Interviewer: The target is a tetratricopeptide repeat protein from Alphaproteobacteria.

Target sequence: MTADLVPVQTEAPRFEDIVETYLARDYIKAGKFAESLVHEAGAIQGFLLSLIGLCRSGNARRAQQLAEIASRRLRPNDPWSADLVELAVGWQKVDALLSEELNGTAHCQILFYGAVAAVNGGDKANARDLLRQAIDLDAPCLELYLAQRESAHLESEDG

Starting binder: MDAKEAIIIIKKIFRKSKEGEVSPEDIKILREALEELKRLASSLDKIEYYAALSALQQYSRNTPNDELKEIFDEAVEEIAS

The two are predicted to dock like this:
Amino acid sequence: MTADLVPVQTEAPRFEDIVETYLARDYIKAGKFAESLVHEAGAIQGFLLSLIGLCRSGNARRAQQLAEIASRRLRPNDPWSADLVELAVGWQKVDALLSEELNGTAHCQILFYGAVAAVNGGDKANARDLLRQAIDLDAPCLELYLAQRESAHLESEDG
Amino acid sequence: MDAKEAIIIIKKIFRKSKEGEVSPEDIKILREALEELKRLASSLDKIEYYAALSALQQYSRNTPNDELKEIFDEAVEEIAS
């Protein structure tokens, strides 16, 4: 009872821990980070991976609630991060965000988070195609590494 | 210096750029730390490597200092090459 009165989640988790948890496919644990990250100003990828964790652990409604909070907070001064948040939960479309003016990292990010939303929506064929495109960009970003791992996982499922 | 020490220095100067002016000495220290991080990049595991690149890209996007934006962008390019 008294443990409930101590703020357990006042400290944000380390970025590397979030990535490692996500790559281990521990989506319940990855999803639990979302509550502590929704108001953080740090690298958005930690929050994005935690949202995906919620979607993949049966907590998609909570993921959408947190995505709305974060997107509203981000949009005025960081519309790019807001777009990625909305993409990850399926509110934005890859085609709506792609443009010829994007650098490789930005392009890779759109493709990866769009692919994850496609997996979560049951469209694995589209997800595989988007991941292939992300990998082919070979941009030096976290999402390249994540795309390689996601693609390998989908291949191992034969499906 | 080691990669952990370099990362701490880089983050400190990024935070200073958001809260006040960055001195020429700060820029010299930043460039030295980034050169060390570049030299040590091959010794990082993959998660550490991409965490470092993601941090530098975030710093470039979020610093109000145009000179630092260019320094961070150059560092990402050099480390990833």

Designer: Every structure and binding effect here is a computed prediction, plausible but unmeasured.

Interviewer: The first trial changes the binder's E to L at position 48, S to A at 54 and Q to N at 58. Position 48 has no steady contact, 54 grazes the target's Q45 and L142, and 58 meets G42 and hydrogen-bonds to A43's backbone.

Designer: The set is predicted to be neutral and is not kept. Leucine reaches the target's E16, alanine meets F15 and L142, and asparagine bonds to Q45. Gains and losses may cancel.

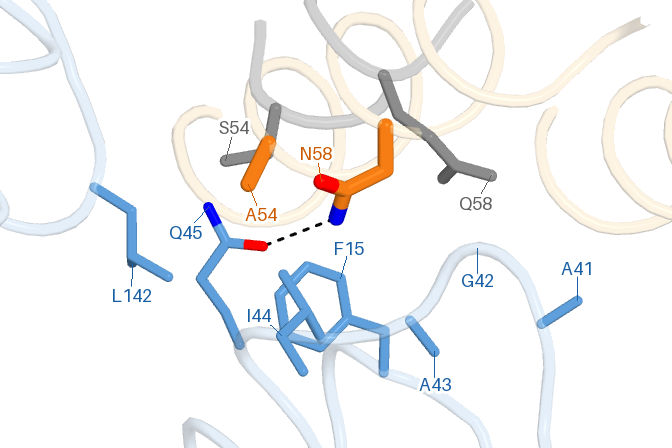
Q to N at 58 and S to A at 54 near the target's F15, Q45 and L142, with old side chains gray, new ones orange and target residues blue. These views use one predicted model apiece and draw its polar contacts as dashes; the discussion ignores those that don't recur across predictions.

Interviewer: What about K to Y at position 4, I to T at 47 and A to V at 51? The lysine has no steady partner, the isoleucine covers the target's E16, V19 and E20, and the alanine touches F15.

Designer: The modelled interface improves, making this the running best. Tyrosine lies against the target's R14, threonine keeps V19, and valine spans F15 and V19. Fuller nonpolar contact may help, though no change is isolated.

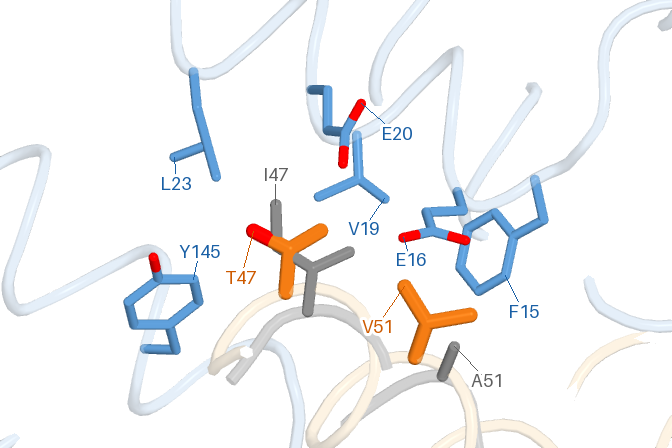
I to T at 47 and A to V at 51, with the target's F15, V19 and E20.

Interviewer: Next come S to A at position 54 and A to T at 55. The serine now hydrogen-bonds to the target's Q45, while 55 has no steady contact.

Designer: The calculation strongly favors the pair, and both carry forward. Alanine nestles against the target's F15 and L142, and threonine brushes F15. A methyl probably suits that greasy spot, but the earlier set containing this alanine was neutral, so credit stays shared.

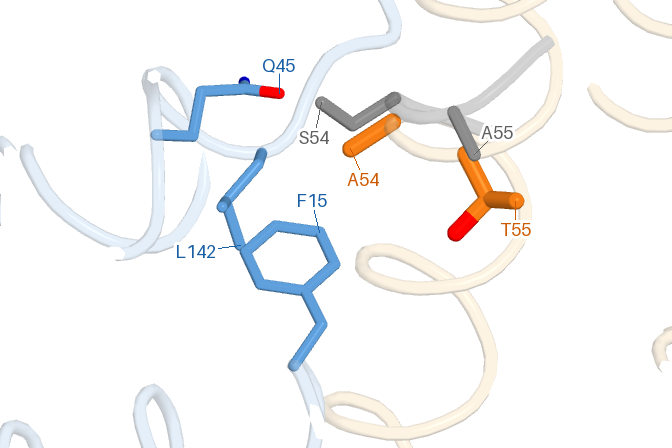
S to A at 54 and A to T at 55, with the target's F15, Q45 and L142.

Interviewer: And T to R at position 47 with E to Q at 48? The threonine rests on the target's V19 and E20, and the glutamate sits near the like-charged E16.

Designer: That comes out far behind in the prediction. Arginine reaches the target's E20 and L23 but leaves V19, glutamine skims E16, and binder Q57 loses its bond to P140's backbone. Better charge matching apparently cannot offset the disturbed fit.

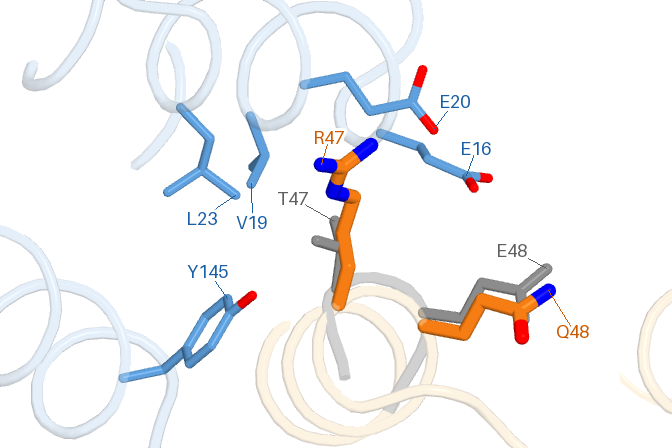
T to R at 47 and E to Q at 48, with the target's E16, V19, E20 and L23.

Interviewer: Take A to T at position 54 alone, where alanine touches the target's F15 and L142.

Designer: It is predicted to be deleterious. Threonine keeps both, touches the target's Q45 and bonds to L142's backbone, but binder Q57 loses its bond to P140. The branched side chain probably crowds a tight space.

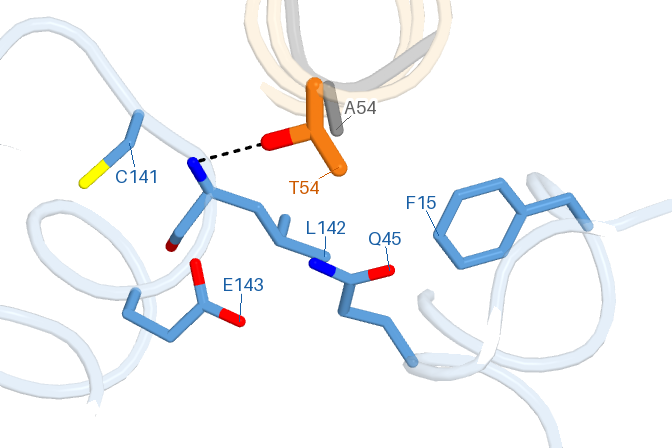
A to T at 54, with the target's F15, Q45 and L142.

Interviewer: Now T to K at position 47, A to F at 54 and T to M at 55. These contact the target's V19 and E20, F15 and L142, and, faintly, F15.

Designer: The modelled interface deteriorates sharply. Lysine moves to the target's L23 and Y145, phenylalanine adds A43 and Q45, and methionine meets F15. Binder V51 loses F15 and Q57 loses T105, suggesting that the bulk displaces their helix.

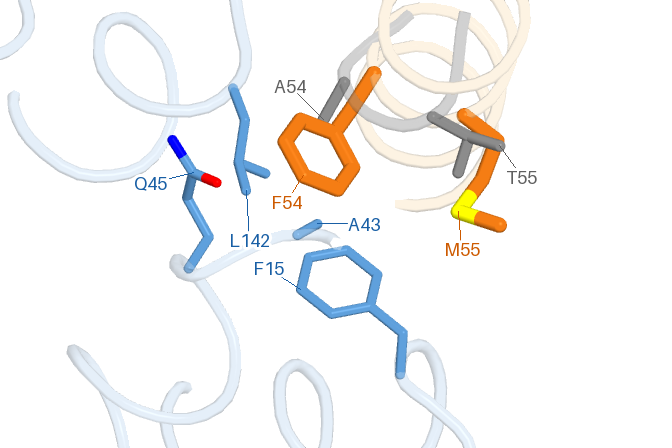
A to F at 54 and T to M at 55, with the target's F15, A43, Q45 and L142.

Interviewer: How about Y to D at position 4, E to R at 48 and L to R at 53? The tyrosine touches the target's R14, the glutamate is near E16, and the leucine lies on P140.

Designer: Together they are expected to hurt badly. Positions 4 and 48 have no steady partner. Arginine at 53 bonds to the backbone of the target's P140, while binder Q57 loses its hydrogen bonds and A80 loses P140. Disruption around that proline may matter.

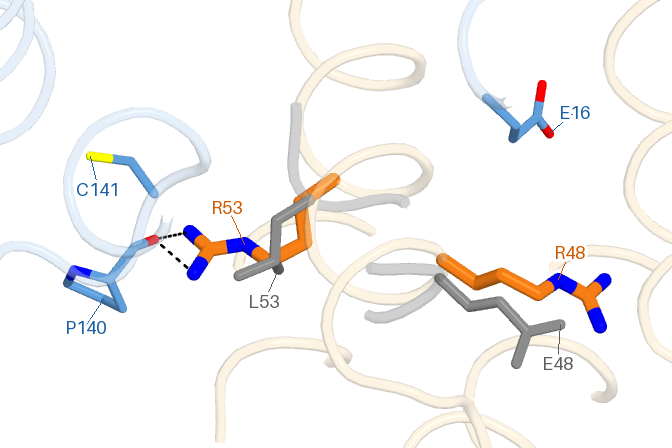
L to R at 53 and E to R at 48, with the target's E16, P140 and C141.

Interviewer: Consider V to K at position 51, T to D at 55 and Q to N at 58. Valine covers the target's F15, E16 and V19, threonine brushes F15, and glutamine bonds to G42's backbone.

Designer: The calculation heavily disfavors them and cannot place the binder reliably. Charges beside the target's nonpolar F15 are a plausible cause.

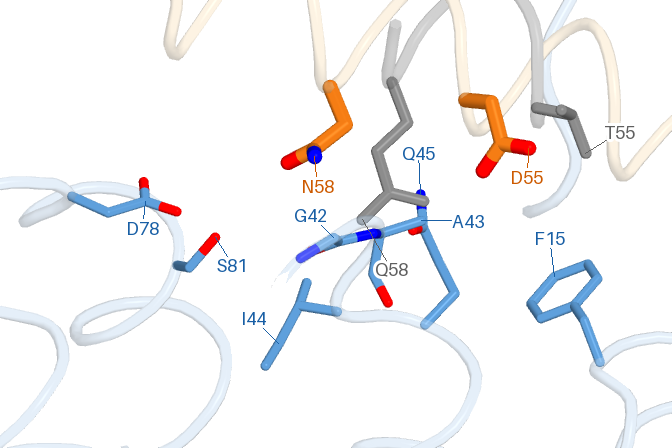
Q to N at 58 and T to D at 55, with the target's F15, G42 and Q45.

Interviewer: What of Y to N at position 50, Q to F at 57 and Q to N at 58? Tyrosine contacts the target's C141, L142 and Y145. Position 57 bonds to T105 and P140's backbone, and 58 to G42's backbone.

Designer: This falls far behind in the prediction, with no dependable binding arrangement. It presumably sacrifices both a broad aromatic contact and the hydrogen bonds at 57.

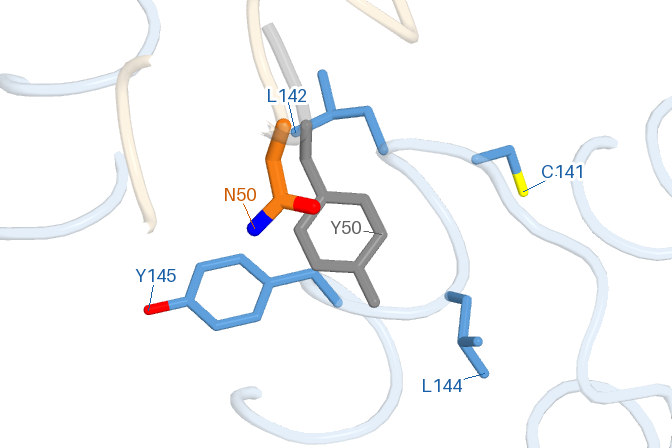
Y to N at 50, with the target's C141, L142 and Y145.

Interviewer: Then V to L at position 51, Q to A at 57 and R to Y at 61? The valine sits on the target's F15, E16 and V19, the glutamine bonds to T105 and P140, and the arginine salt-bridges D78 and touches W80.

Designer: They are predicted to be highly deleterious, and the binder's placement is uncertain. Removing polar anchors could explain it, though the leucine may also fit poorly.

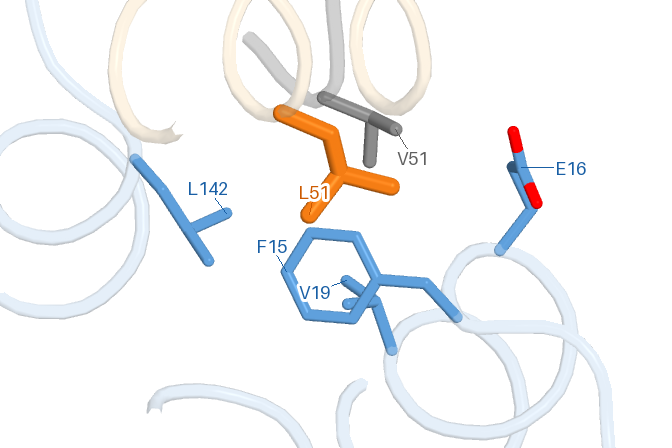
V to L at 51, with the target's F15, E16 and V19.

Interviewer: Another trial has L to V at position 53, Q to E at 58 and R to N at 61. Their target partners are P140, G42's backbone, and D78 with W80.

Designer: The modelled interface deteriorates greatly. Glutamate bonds to the backbone of the target's A43, but valine only skims P140 and C141, and asparagine has no steady partner. The shorter side chains at 53 and 61 probably lack reach.

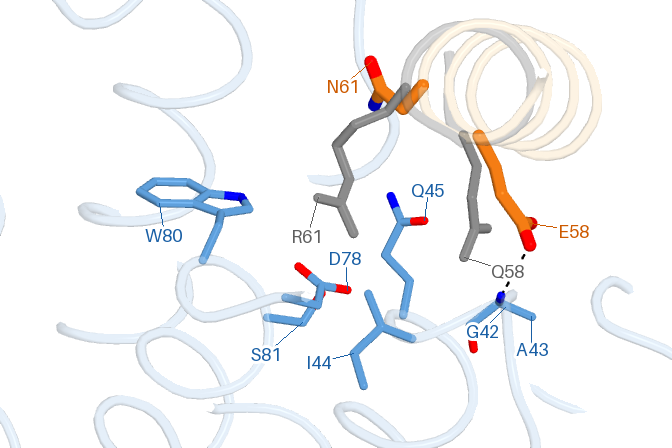
Q to E at 58 and R to N at 61, with the target's G42, A43, D78 and W80.

Interviewer: And Q to N at position 58 alone, where glutamine bonds to the backbone of the target's G42?

Designer: It is favored by the calculation and joins the running best. Asparagine bonds to the target's Q45, and binder T47 gains a bond to E20. The shorter amide seems to fit better, a benefit that its earlier companions likely masked.

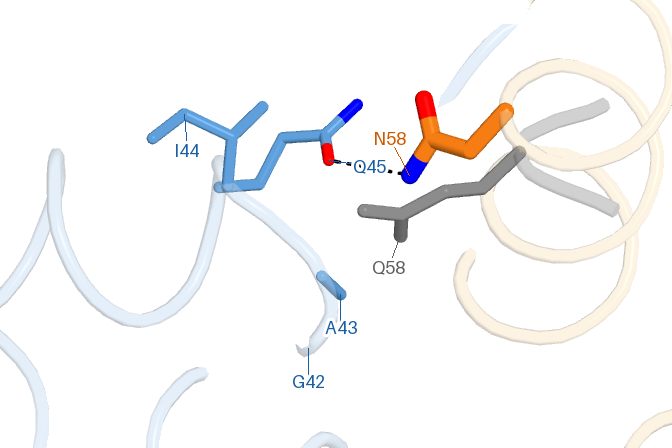
Q to N at 58, with the target's G42 and Q45.

Interviewer: Next are Y to A at position 4, E to D at 48 and A to G at 54. These touch the target's R14, E16 lightly, and F15 with L142.

Designer: That is expected to hurt considerably. Position 4 loses the target's R14, aspartate sits near the like-charged E20, and glycine loses F15. Binder T47 also leaves V19. Lost packing and glycine's tendency to loosen helices may both contribute.

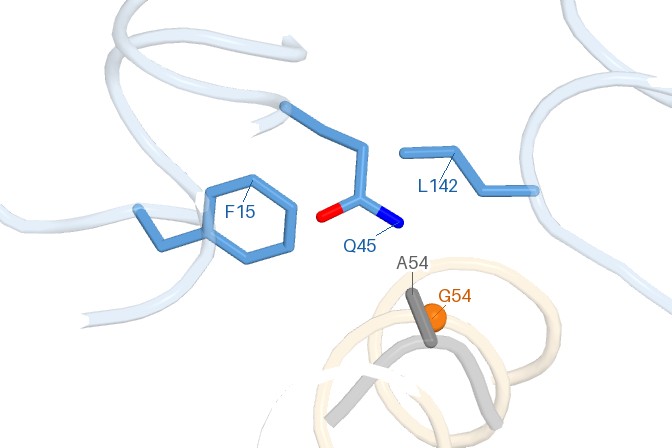
A to G at 54, with the target's F15, Q45 and L142.

Interviewer: What about T to I at position 47 with A to G at 54? Threonine touches the target's V19 and bonds to E20, while alanine meets F15 and L142.

Designer: The pair comes out far behind in the prediction. Isoleucine adds the target's L23 but cannot bond to E20, and glycine merely grazes Q45. The binder shifts, and its R61 loses D78 and S81. Alanine's methyl may help seat the helix.

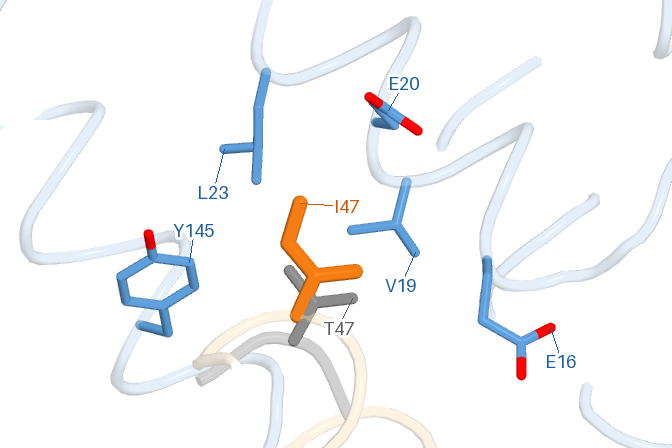
T to I at 47, with the target's V19, E20 and L23.

Interviewer: Now A to E at position 54, Q to N at 57 and R to W at 61. Their target partners are F15 and L142, T105 and P140, and D78, W80 and S81.

Designer: The calculation strongly disfavors this. Glutamate gains hydrogen bonds, including to the target's Q45 and Q109, but approaches the negative E143. Asparagine loses the T105 bond, and tryptophan keeps only W80. Repulsion and the lost salt bridge likely outweigh the gains.

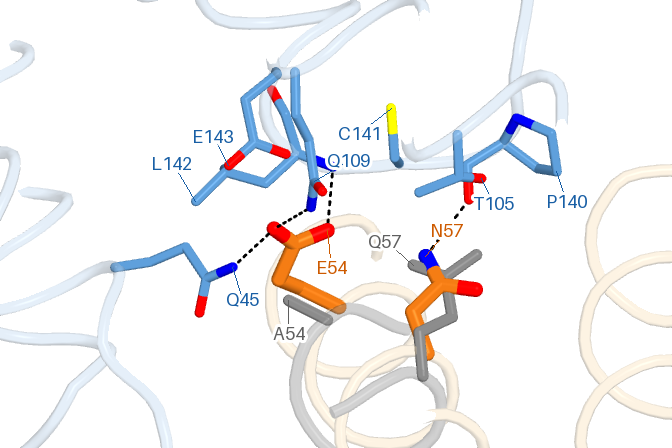
A to E at 54 and Q to N at 57, with the target's Q45, T105, Q109 and E143.

Interviewer: And L to Q at position 53, A to E at 54 and R to E at 61? They contact the target's P140, F15 and L142, and D78, W80 and S81.

Designer: These are predicted to be very deleterious, leaving no trustworthy placement. Polar groups replace nonpolar contacts, and glutamate at 61 would probably repel the target's D78.

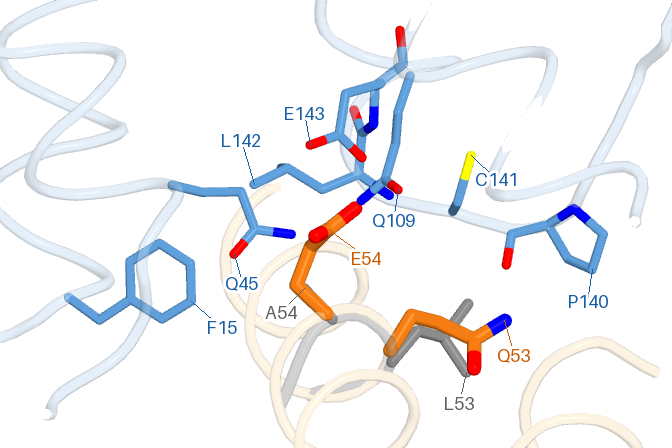
A to E at 54 and L to Q at 53, laid onto the earlier design's pose, with the target's F15, P140 and L142.

Interviewer: Consider D to K at position 45, N to L at 62 and N to H at 65. The aspartate lies near the target's negative E20, 62 grazes D78, and 65 has no steady contact.

Designer: The modelled interface improves, giving a new running best. Leucine rests on the target's A41 and D78, while 45 and 65 have no steady partners. Binder K11 gains E40 and N58 gains G42. Relieved repulsion and added packing could both help.

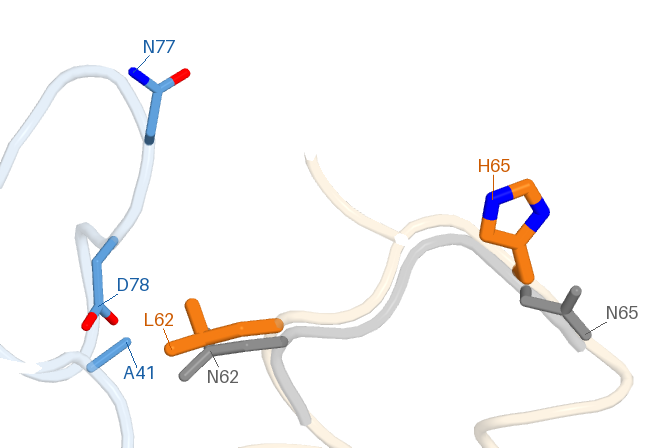
N to L at 62 and N to H at 65, with the target's A41, N77 and D78.

Interviewer: What of S to G at position 43, K to P at 46 and T to I at 55? Serine has no steady contact, lysine touches the target's Y145, and threonine brushes F15 and G42.

Designer: The prediction is about level, so the running best stays. Proline keeps the target's Y145 and isoleucine meets F15, but binder K11 and Y59 lose E40, perhaps offsetting any gain.

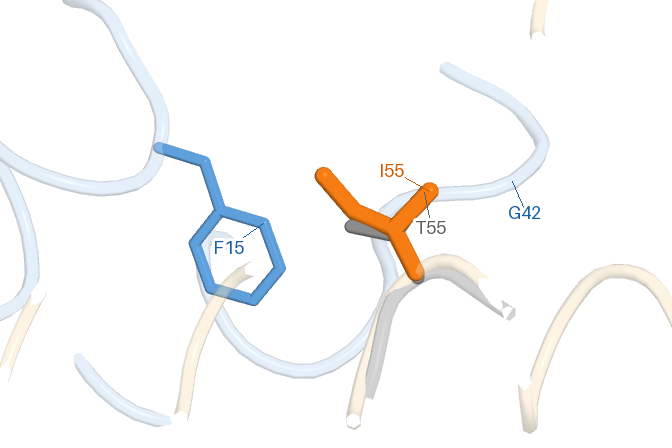
T to I at 55, with the target's F15 and G42.

Interviewer: Then K to L at position 11 and L to R at 53, which touch the target's E40 and P140 respectively?

Designer: They are expected to hurt greatly. Position 11 loses the target's E40. Arginine touches P140 and bonds to its backbone, while binder Q57 again loses that bond, suggesting competition. Binder N58 also loses G42.

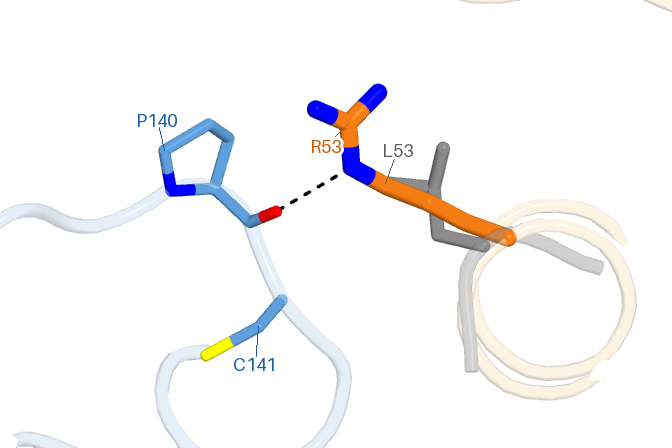
L to R at 53, with the target's P140 and C141.

Interviewer: Which design is best overall?

Designer: The one completed by the changes at 45, 62 and 65, far ahead of the start in the prediction. It also carries the binder's Y4, T47, V51, A54, T55 and N58.

Final binder: MDAYEAIIIIKKIFRKSKEGEVSPEDIKILREALEELKRLASSLKKTEYYVALATLQNYSRLTPHDELKEIFDEAVEEIAS

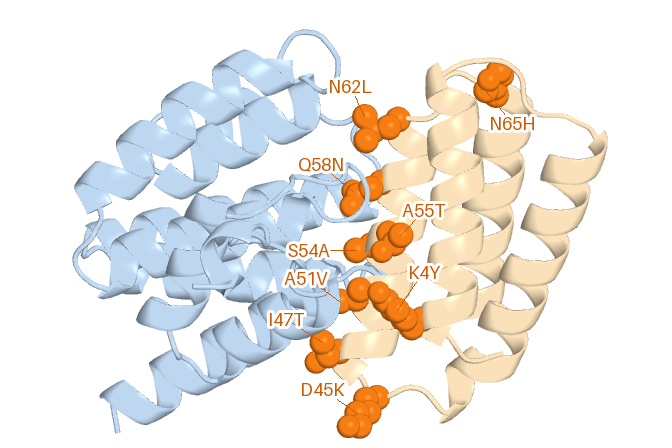
The whole final complex, with the target pale blue, the binder pale orange and side chains that differ from the start as orange spheres.

Interviewer: What does this target want from a binder?

Designer: The predictions favor a closely seated third helix. Its nonpolar core has tyrosine at 50 against the target's C141, L142 and Y145, valine at 51 against F15 and V19, leucine at 53 on P140, and alanine at 54 against F15 and L142.

Around that core, they favor polar side chains of the proper length: threonine at 47 for the target's E20, glutamine at 57 for T105 and P140, asparagine at 58 for Q45 and G42, and arginine at 61 for D78, W80 and S81. Tyrosine at 4 and leucine at 62 add edge contacts.

They argue against glycine or larger residues at 54, long basic residues at 47 or 53, charges beside the target's F15, and giving up the polar anchors at 57 and 61. Only threonine at 54 and asparagine at 58 are assessed alone, so the other preferences are inferred from grouped changes.